The problem at this site on a bacterial toxin PIN domain is how to cover exposed hydrocarbon while also satisfying the polar groups around it. Its helices present phenylalanine, leucine and isoleucine side chains right beside asparagines, a glutamine and several lysines, and the binder here, a nanobody, has to handle both kinds of chemistry.

The target sequence is: MKYLLDTNICIYFLNQNEKIVNKINKTSAADLAVSIISLAELQFGAFNSQKIKNNSKKITAFQEALEIITLTPAITEKYASIKAELHKTGQPVDDFDLLIGATAIVYDLILVTNNQQHFARMKEVQLENWLE

The starting nanobody is: EVQLVESGGGLVQPGGSLRLSCAASGFTVLATTMAWFRQAPGKEREFVAESLPLGGTNYGASVVGRFTMSRDDSKNTVYLQMNSLRAEDTAVYYCAAERGIWGEDDYVYWGQGTLVTVSS

Structure prediction before any mutation:
Amino acid sequence: MKYLLDTNICIYFLNQNEKIVNKINKTSAADLAVSIISLAELQFGAFNSQKIKNNSKKITAFQEALEIITLTPAITEKYASIKAELHKTGQPVDDFDLLIGATAIVYDLILVTNNQQHFARMKEVQLENWLE
Amino acid sequence: EVQLVESGGGLVQPGGSLRLSCAASGFTVLATTMAWFRQAPGKEREFVAESLPLGGTNYGASVVGRFTMSRDDSKNTVYLQMNSLRAEDTAVYYCAAERGIWGEDDYVYWGQGTLVTVSS
């Protein structure tokens, strides 16, 4: 595993964004991972859609094709440490973003995101933007 | 422009095999729900197989265990391997593609079809 895809990148892929699809196509599936947090967000999108069964089927296939990284005590500890630090400096970050970033740090993965400002406050996270 | 071009149809004996191809342009197969449908004369269009983004597959009950859908992402092409063919498999076979996620997902893009005839 080398890359952790954030939720928006997964959505760009599933909406056939040319840059994201080309990048994923050139990358081994064994090098791609998705956080359980991002899976929850994708599943919410499917349940909030007009074709719940069809969209859930697509998310299930997506989840079966890629490595899903679940939460562990190491990840929750990293999350809590970073959250406490950001709280002390008045720089809050959304909890889902913190958990995704903590997953990338613990697994030594490059977080692929188009929202680098969301993760820039997490100093340990390595970032790439595949939209350029 | 989105295009789907089927090939590989023809005449084959019962029990034989045939591989259909569908070359896609204007979008990337990897991220797209792709399907095969078939239509025999005087019958309604029948679902045969589908390939979901990143590669999960589903099959119609009449073909499960005999047909295999696959794809080559480097060629942007999907295939239907048809084994143990029977006379009732005679139909025009169509490649189809959906558009996007979260919306109303109907197969929007269709190929011209390729005829498969299973006959002695």

Numbering runs sequentially along each chain, without an antibody scheme. All the structures and binding outcomes here come from computation, not measurement.

At the start, CDR1 lies against target F13, Q16, V21 and N25, and CDR2 spans target L14 and the stretch from K57 to L66. CDR3 sets W102 among target L42, G45, A46, N55 and I59. Every change is in the nanobody, and each mutant is compared with the reference, meaning the best design so far.

The first mutant combines P53->T and D105->E. In CDR2, P53 rests against target L14, while in CDR3 the backbone of D105 hydrogen-bonds to target K51. This variant is predicted to bind much less strongly. It has no reliable modelled pose, so there are no new contacts to read. Losing the proline ring might loosen CDR2, but either change could be responsible.

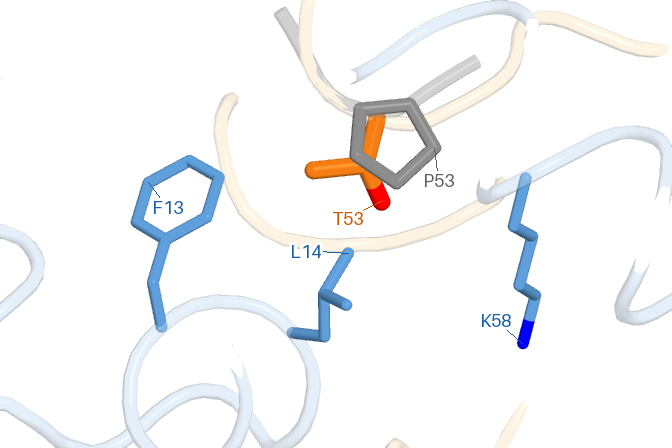
P53->T near target F13, L14 and K58, with the old side chain gray, the new one orange and target residues blue. Only one of the repeated predictions is pictured each time, with dashes for its possible hydrogen bonds; a bond that most other predictions lack is treated as absent in the text.

Next is R99->L, at a CDR3 residue that only grazes target Q16. In silico, this should raise affinity, and it becomes the reference. Leucine also just brushes Q16, but other contacts shift. The backbones of binder T28 and A31 now hydrogen-bond to Q16 and I101 reaches target N55, while A31 gives up its packing against Q16 and V21. The benefit seems indirect, perhaps because removing a long, charged side chain lets the loops settle differently.

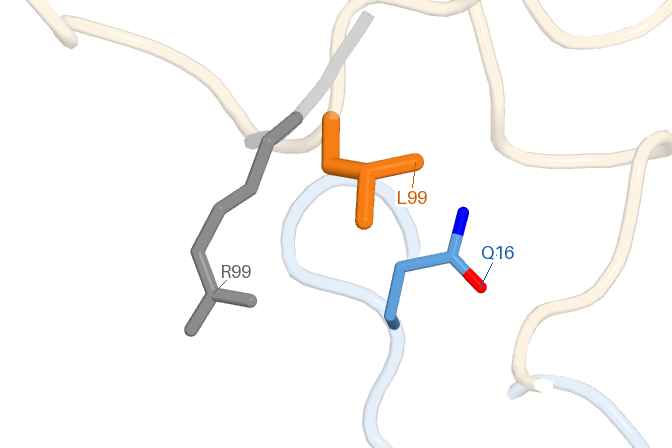
R99->L beside target Q16.

D106->S removes a CDR3 carboxylate that forms a salt bridge with target K51. The substitution is predicted to be about neutral for affinity, so D106 stays. Serine hardly reaches the lysine, which suggests that the bridge is worth little, as is common when water competes for both charges.

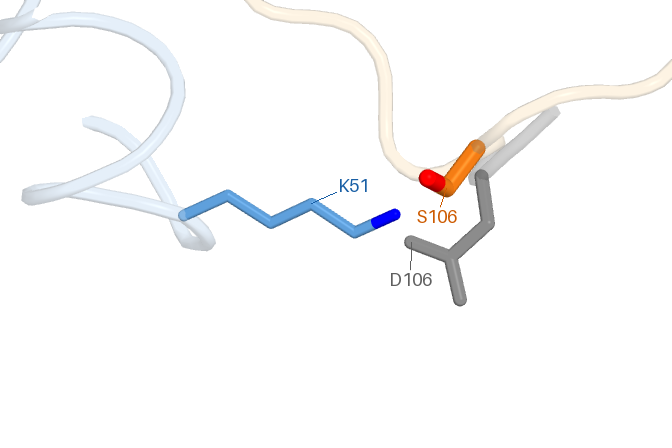
D106->S beside target K51.

N58->D and G100->D add acids in CDR2 and CDR3. Binder N58 has only a glancing contact with target K57, and the G100 backbone hydrogen-bonds to target K58. The variant is expected to bind far less strongly. D58 does form a salt bridge with K57, but D100 loses the backbone bond, I101 rearranges, and binder E98 loses a hydrogen bond to target N54. A disturbed CDR3 may outweigh the new charge pair, though the changes are not separated.

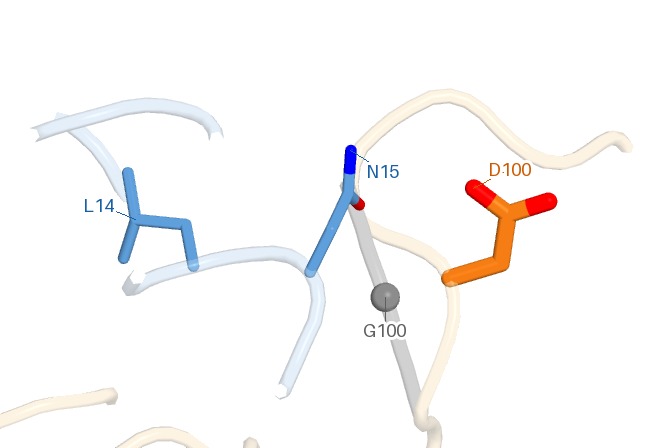
G100->D near target L14 and N15.

T28->S comes with V108->T. T28 in CDR1 touches target V21 and bonds to Q16 through its backbone, while V108 in CDR3 has no persistent target contact. In silico, the pair should raise affinity, and both changes enter the reference. S28 keeps the backbone bond but leaves V21, and T108 makes no lasting contact either. The contacts don't explain the gain or show which change supplies it.

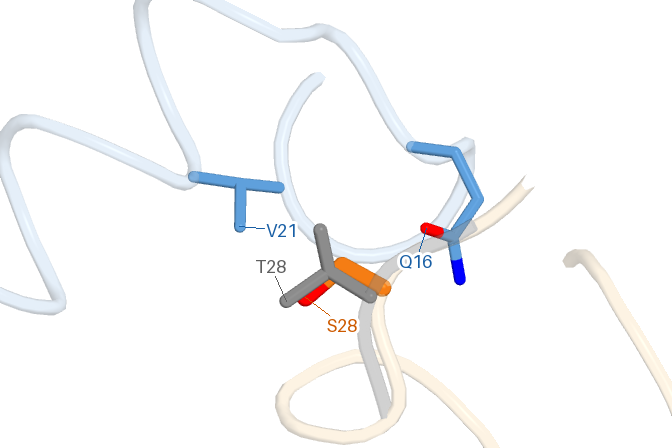
T28->S with target Q16 and V21.

S28->I and L30->M both alter CDR1, where S28 holds that backbone bond to target Q16 and L30 lies against target F13 and N25. The substitutions are predicted to reduce affinity. I28 keeps the bond, both it and binder A31 touch target V21, and M30 adds target I24. Touching more of the target evidently need not help, possibly because the loop accommodates these side chains poorly.

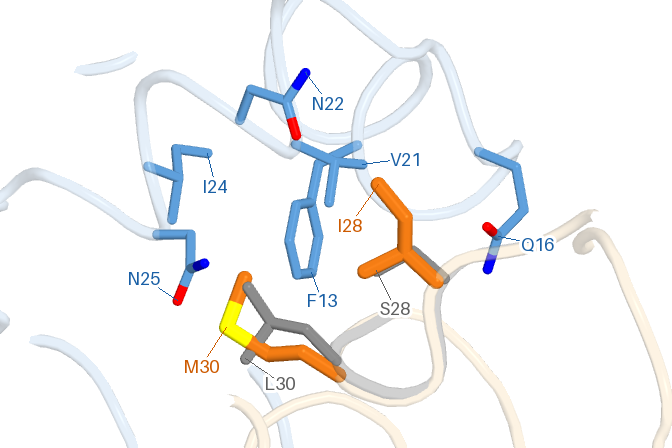
S28->I and L30->M among target F13, Q16, V21, I24 and N25.

G100->A and I101->F change neighbours in CDR3. G100 bonds to target K58, while I101 contacts target L14, N55, K58 and I59 and makes a backbone hydrogen bond to N15. This variant is predicted to bind less strongly. A100 loses its bond, F101 loses N55 and swaps its backbone partner from N15 to K58, and binder W102 loses a backbone bond to N55. Added bulk at either position may push the loop out of register.

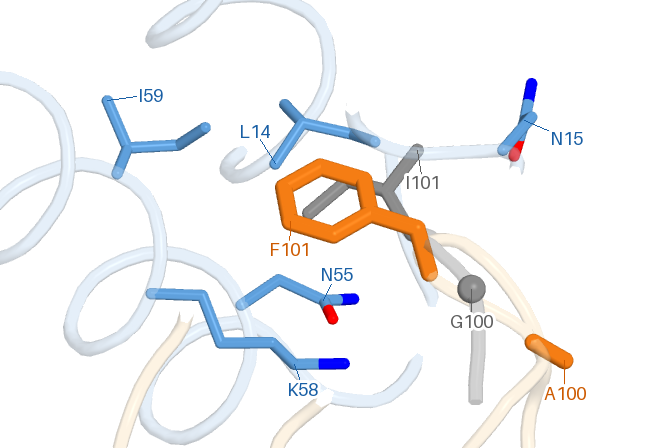
G100->A and I101->F with target L14, N15, N55, K58 and I59.

L30->F puts an aromatic ring in place of the leucine against target F13 and N25. In silico, this should lower affinity sharply. F30 keeps both partners and reaches I24, as methionine did, so lost contacts are not the explanation. The space may simply suit leucine's shape better than that of a longer chain or a rigid ring.

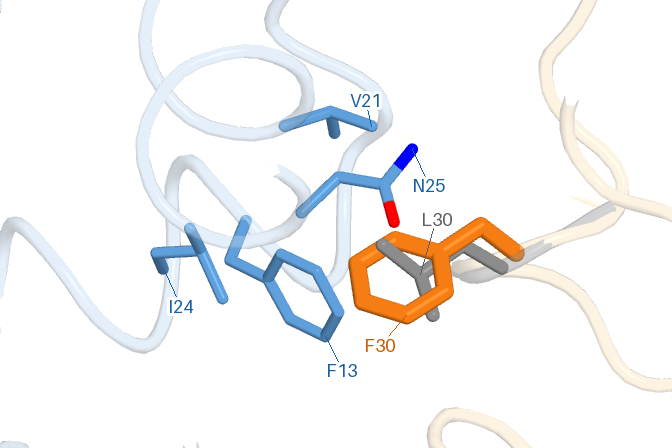
L30->F among target F13, V21, I24 and N25.

A31->Q enlarges a CDR1 residue that touches target F13 and hydrogen-bonds to Q16 through its backbone. The substitution is predicted to reduce affinity greatly, and the model cannot place this nanobody with any certainty. My inference is that a backbone this close to the target leaves little room for a long polar side chain.

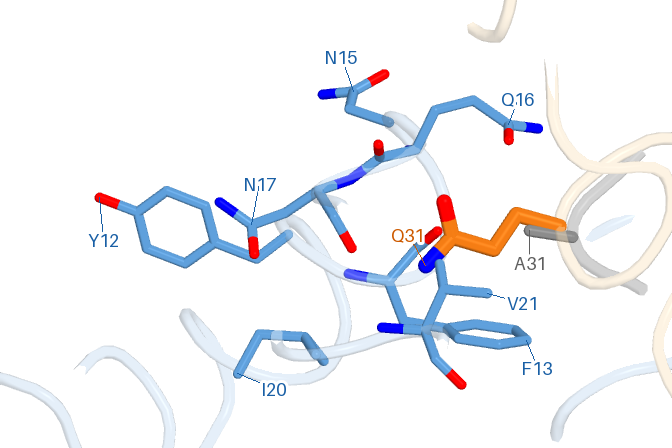
A31->Q laid onto the earlier design's pose, near target F13, N15, Q16 and V21.

P53->L revisits the proline against target L14, this time alone. The variant is expected to bind much less strongly. Leucine keeps L14 and adds target K58, A61 and F62, but neighbouring binder L54 loses target L66. Proline may be holding CDR2 in the shape that positions L54, which would also fit the earlier threonine mutant.

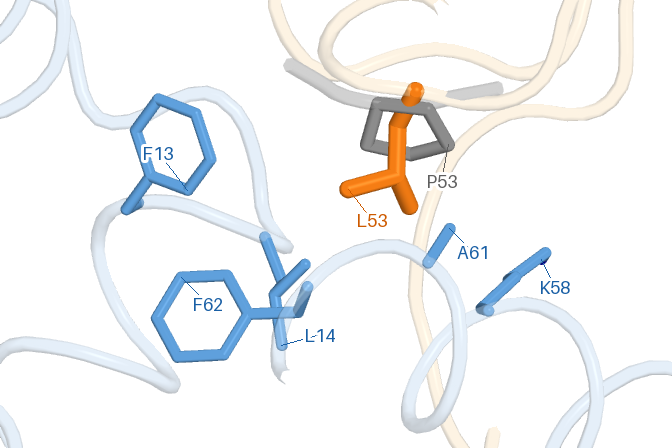
P53->L with target F13, L14, K58, A61 and F62.

I101->M replaces the branched side chain that meets target L14, N55, K58 and I59. In silico, it should lower affinity. Methionine retains L14, I59 and the backbone bond to N15, but loses N55 and K58. Compact isoleucine likely fills this space better than a flexible chain, or than the ring tried earlier.

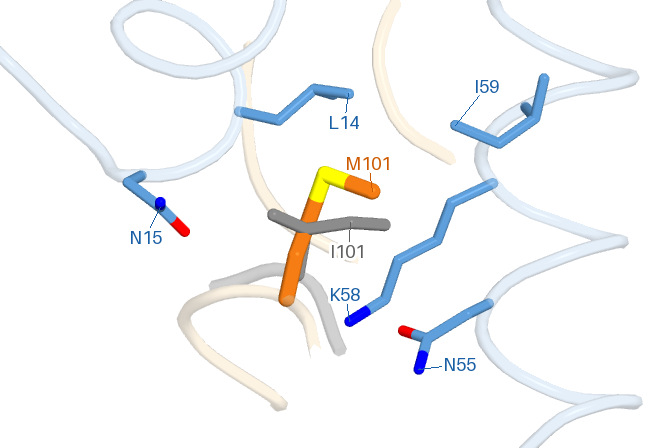
I101->M among target L14, N15, N55, K58 and I59.

S28->G is paired with L54->F. S28 makes its backbone bond to target Q16, and L54 in CDR2 nestles among target F13, F62, A65 and L66. These substitutions are predicted to cut affinity heavily, and no dependable pose emerges. Phenylalanine could overfill that hydrophobic patch, or glycine could make CDR1 too mobile, and this mutant cannot distinguish the two.

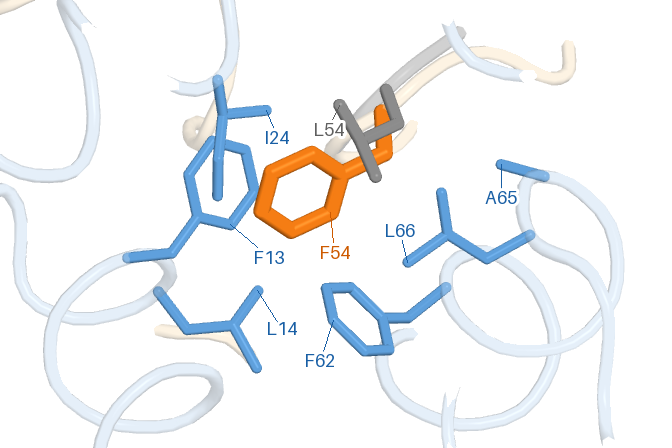
L54->F laid onto the earlier design's pose, near target F13, F62, A65 and L66.

L52->V shortens a CDR2 side chain lying against target K57 and A61. The variant is predicted to bind far less strongly. Valine still meets A61 but falls short of K57. Lysine has a long hydrocarbon stem beneath its charge, and leucine's extra reach likely matters for covering it.

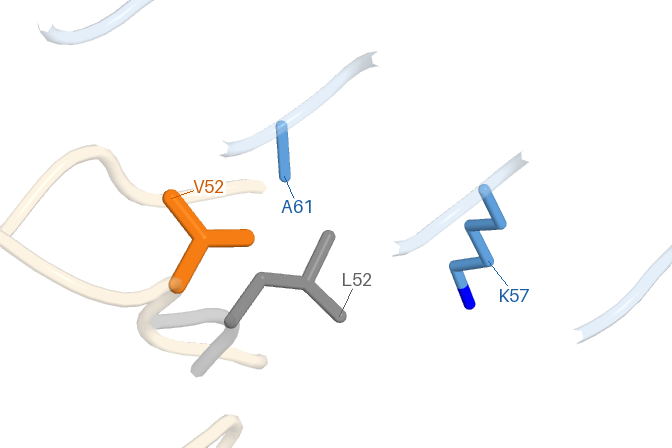
L52->V with target K57 and A61.

G100->L changes only the glycine whose backbone bonds to target K58. In silico, affinity should drop steeply. That bond survives, but binder I101 loses its contact with K58 and W102 loses its backbone bond to target N55. Aspartate, alanine and leucine here all come with disturbed neighbours, suggesting that the loop needs glycine's small size or backbone freedom.

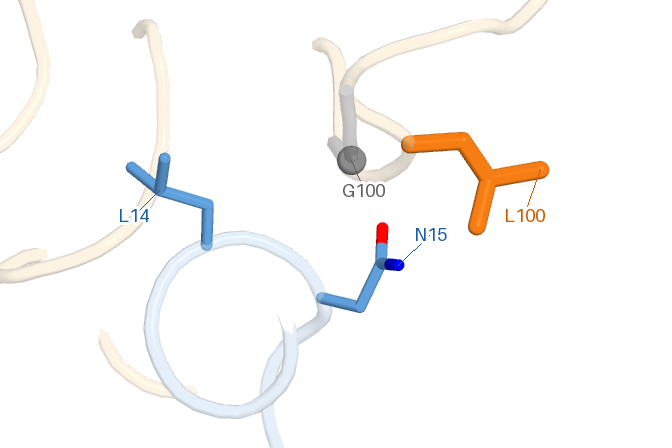
G100->L near target L14 and N15.

A31->G and T32->L alter adjacent CDR1 residues. A31 touches target F13 and bonds to Q16 through its backbone, and T32 also hydrogen-bonds to Q16. The substitutions are predicted to reduce affinity greatly, leaving no trustworthy pose. Glycine removes the methyl group facing F13 and leucine removes a hydroxyl suited to Q16, so either could be costly.

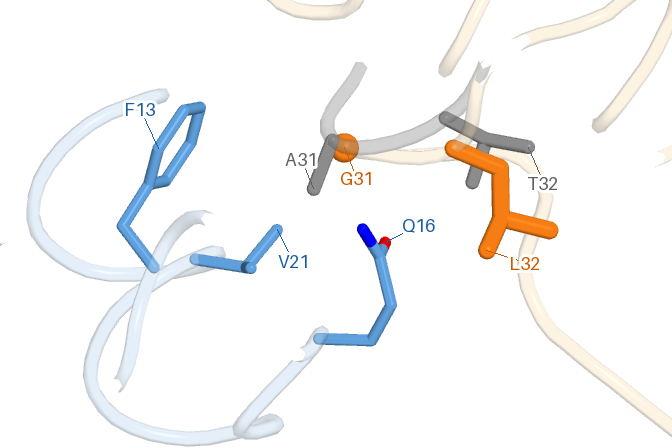
A31->G and T32->L near target F13, Q16 and V21.

G103->N and E104->Y sit further along CDR3, where G103 skims target K51 and N55, and E104 only brushes K51. This variant is predicted to bind more strongly, and it becomes the reference. N103 has no sustained target contact. Y104 lies against K51, N55 and K58, hydrogen-bonds to N54 and N55, and bonds to K51 through its backbone. A ring with a hydroxyl suits lysine stems and amides, making tyrosine the likelier contributor, although neither change is tested alone.

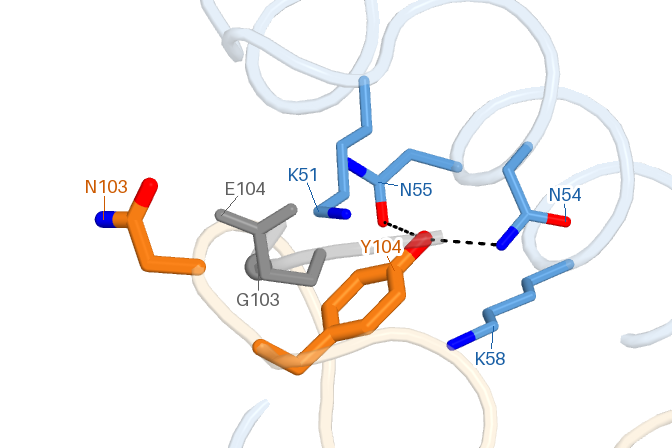
G103->N and E104->Y with target K51, N54, N55 and K58.

L30->D is combined with I101->F. L30 lies against target F13 and N25, while I101 in this reference contacts target L14 and K58 and keeps its backbone bond to N15. In silico, the pair should lower affinity severely, and the binding pose is unresolved. A carboxylate beside F13 would be costly to strip of water, and F101 has already appeared in a mutant predicted to be weaker, so both are suspect.

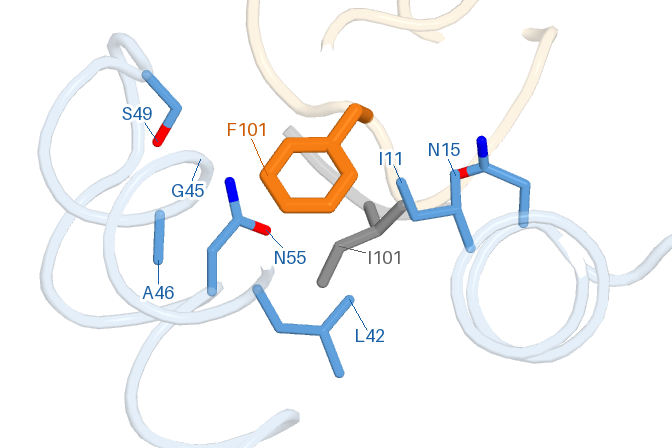
I101->F with target I11, N15, L42, G45, A46 and N55.

The best design overall carries T28->S, R99->L, G103->N, E104->Y and V108->T. It is predicted to bind much more strongly than the starting nanobody, with a confidently modelled interface.

Its sequence is: EVQLVESGGGLVQPGGSLRLSCAASGFSVLATTMAWFRQAPGKEREFVAESLPLGGTNYGASVVGRFTMSRDDSKNTVYLQMNSLRAEDTAVYYCAAELGIWNYDDYTYWGQGTLVTVSS

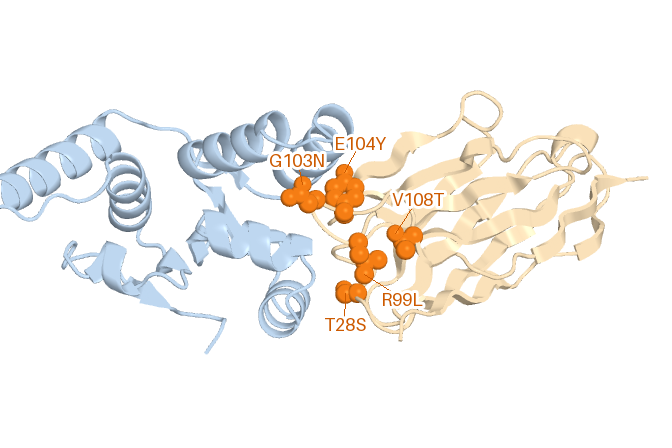
The final complex, with the target pale blue, the nanobody pale orange and the side chains that differ from the start as orange spheres.

For this target, the predictions favor closely fitted hydrophobic side chains. That means leucine at binder position 30 and alanine at 31 against target F13, leucine at 52 along target K57, proline at 53 against target L14, and isoleucine at 101 between target L14 and K58. Binder L54 and W102 fill the hydrophobic patches around target F62 and L42, though L54 is never changed alone and W102 is never changed at all.

On the polar side, the favored design holds target Q16 through binder T32 and the backbones of 28 and 31. It keeps glycine at 100, has leucine in place of arginine at 99, and uses tyrosine at 104, alongside N103, to engage the target's lysines and asparagines. Binder E50 and E98 pair with target K57 and K58 but are untested, while the salt bridge from D106 looks dispensable.

The predictions argue against extra bulk at 30, 31, 53 and 100, a shorter side chain at 52, and a longer one at 101. They also caution against choosing a change just because it adds a contact or a charge pair, since several mutants do so and are still expected to bind less strongly.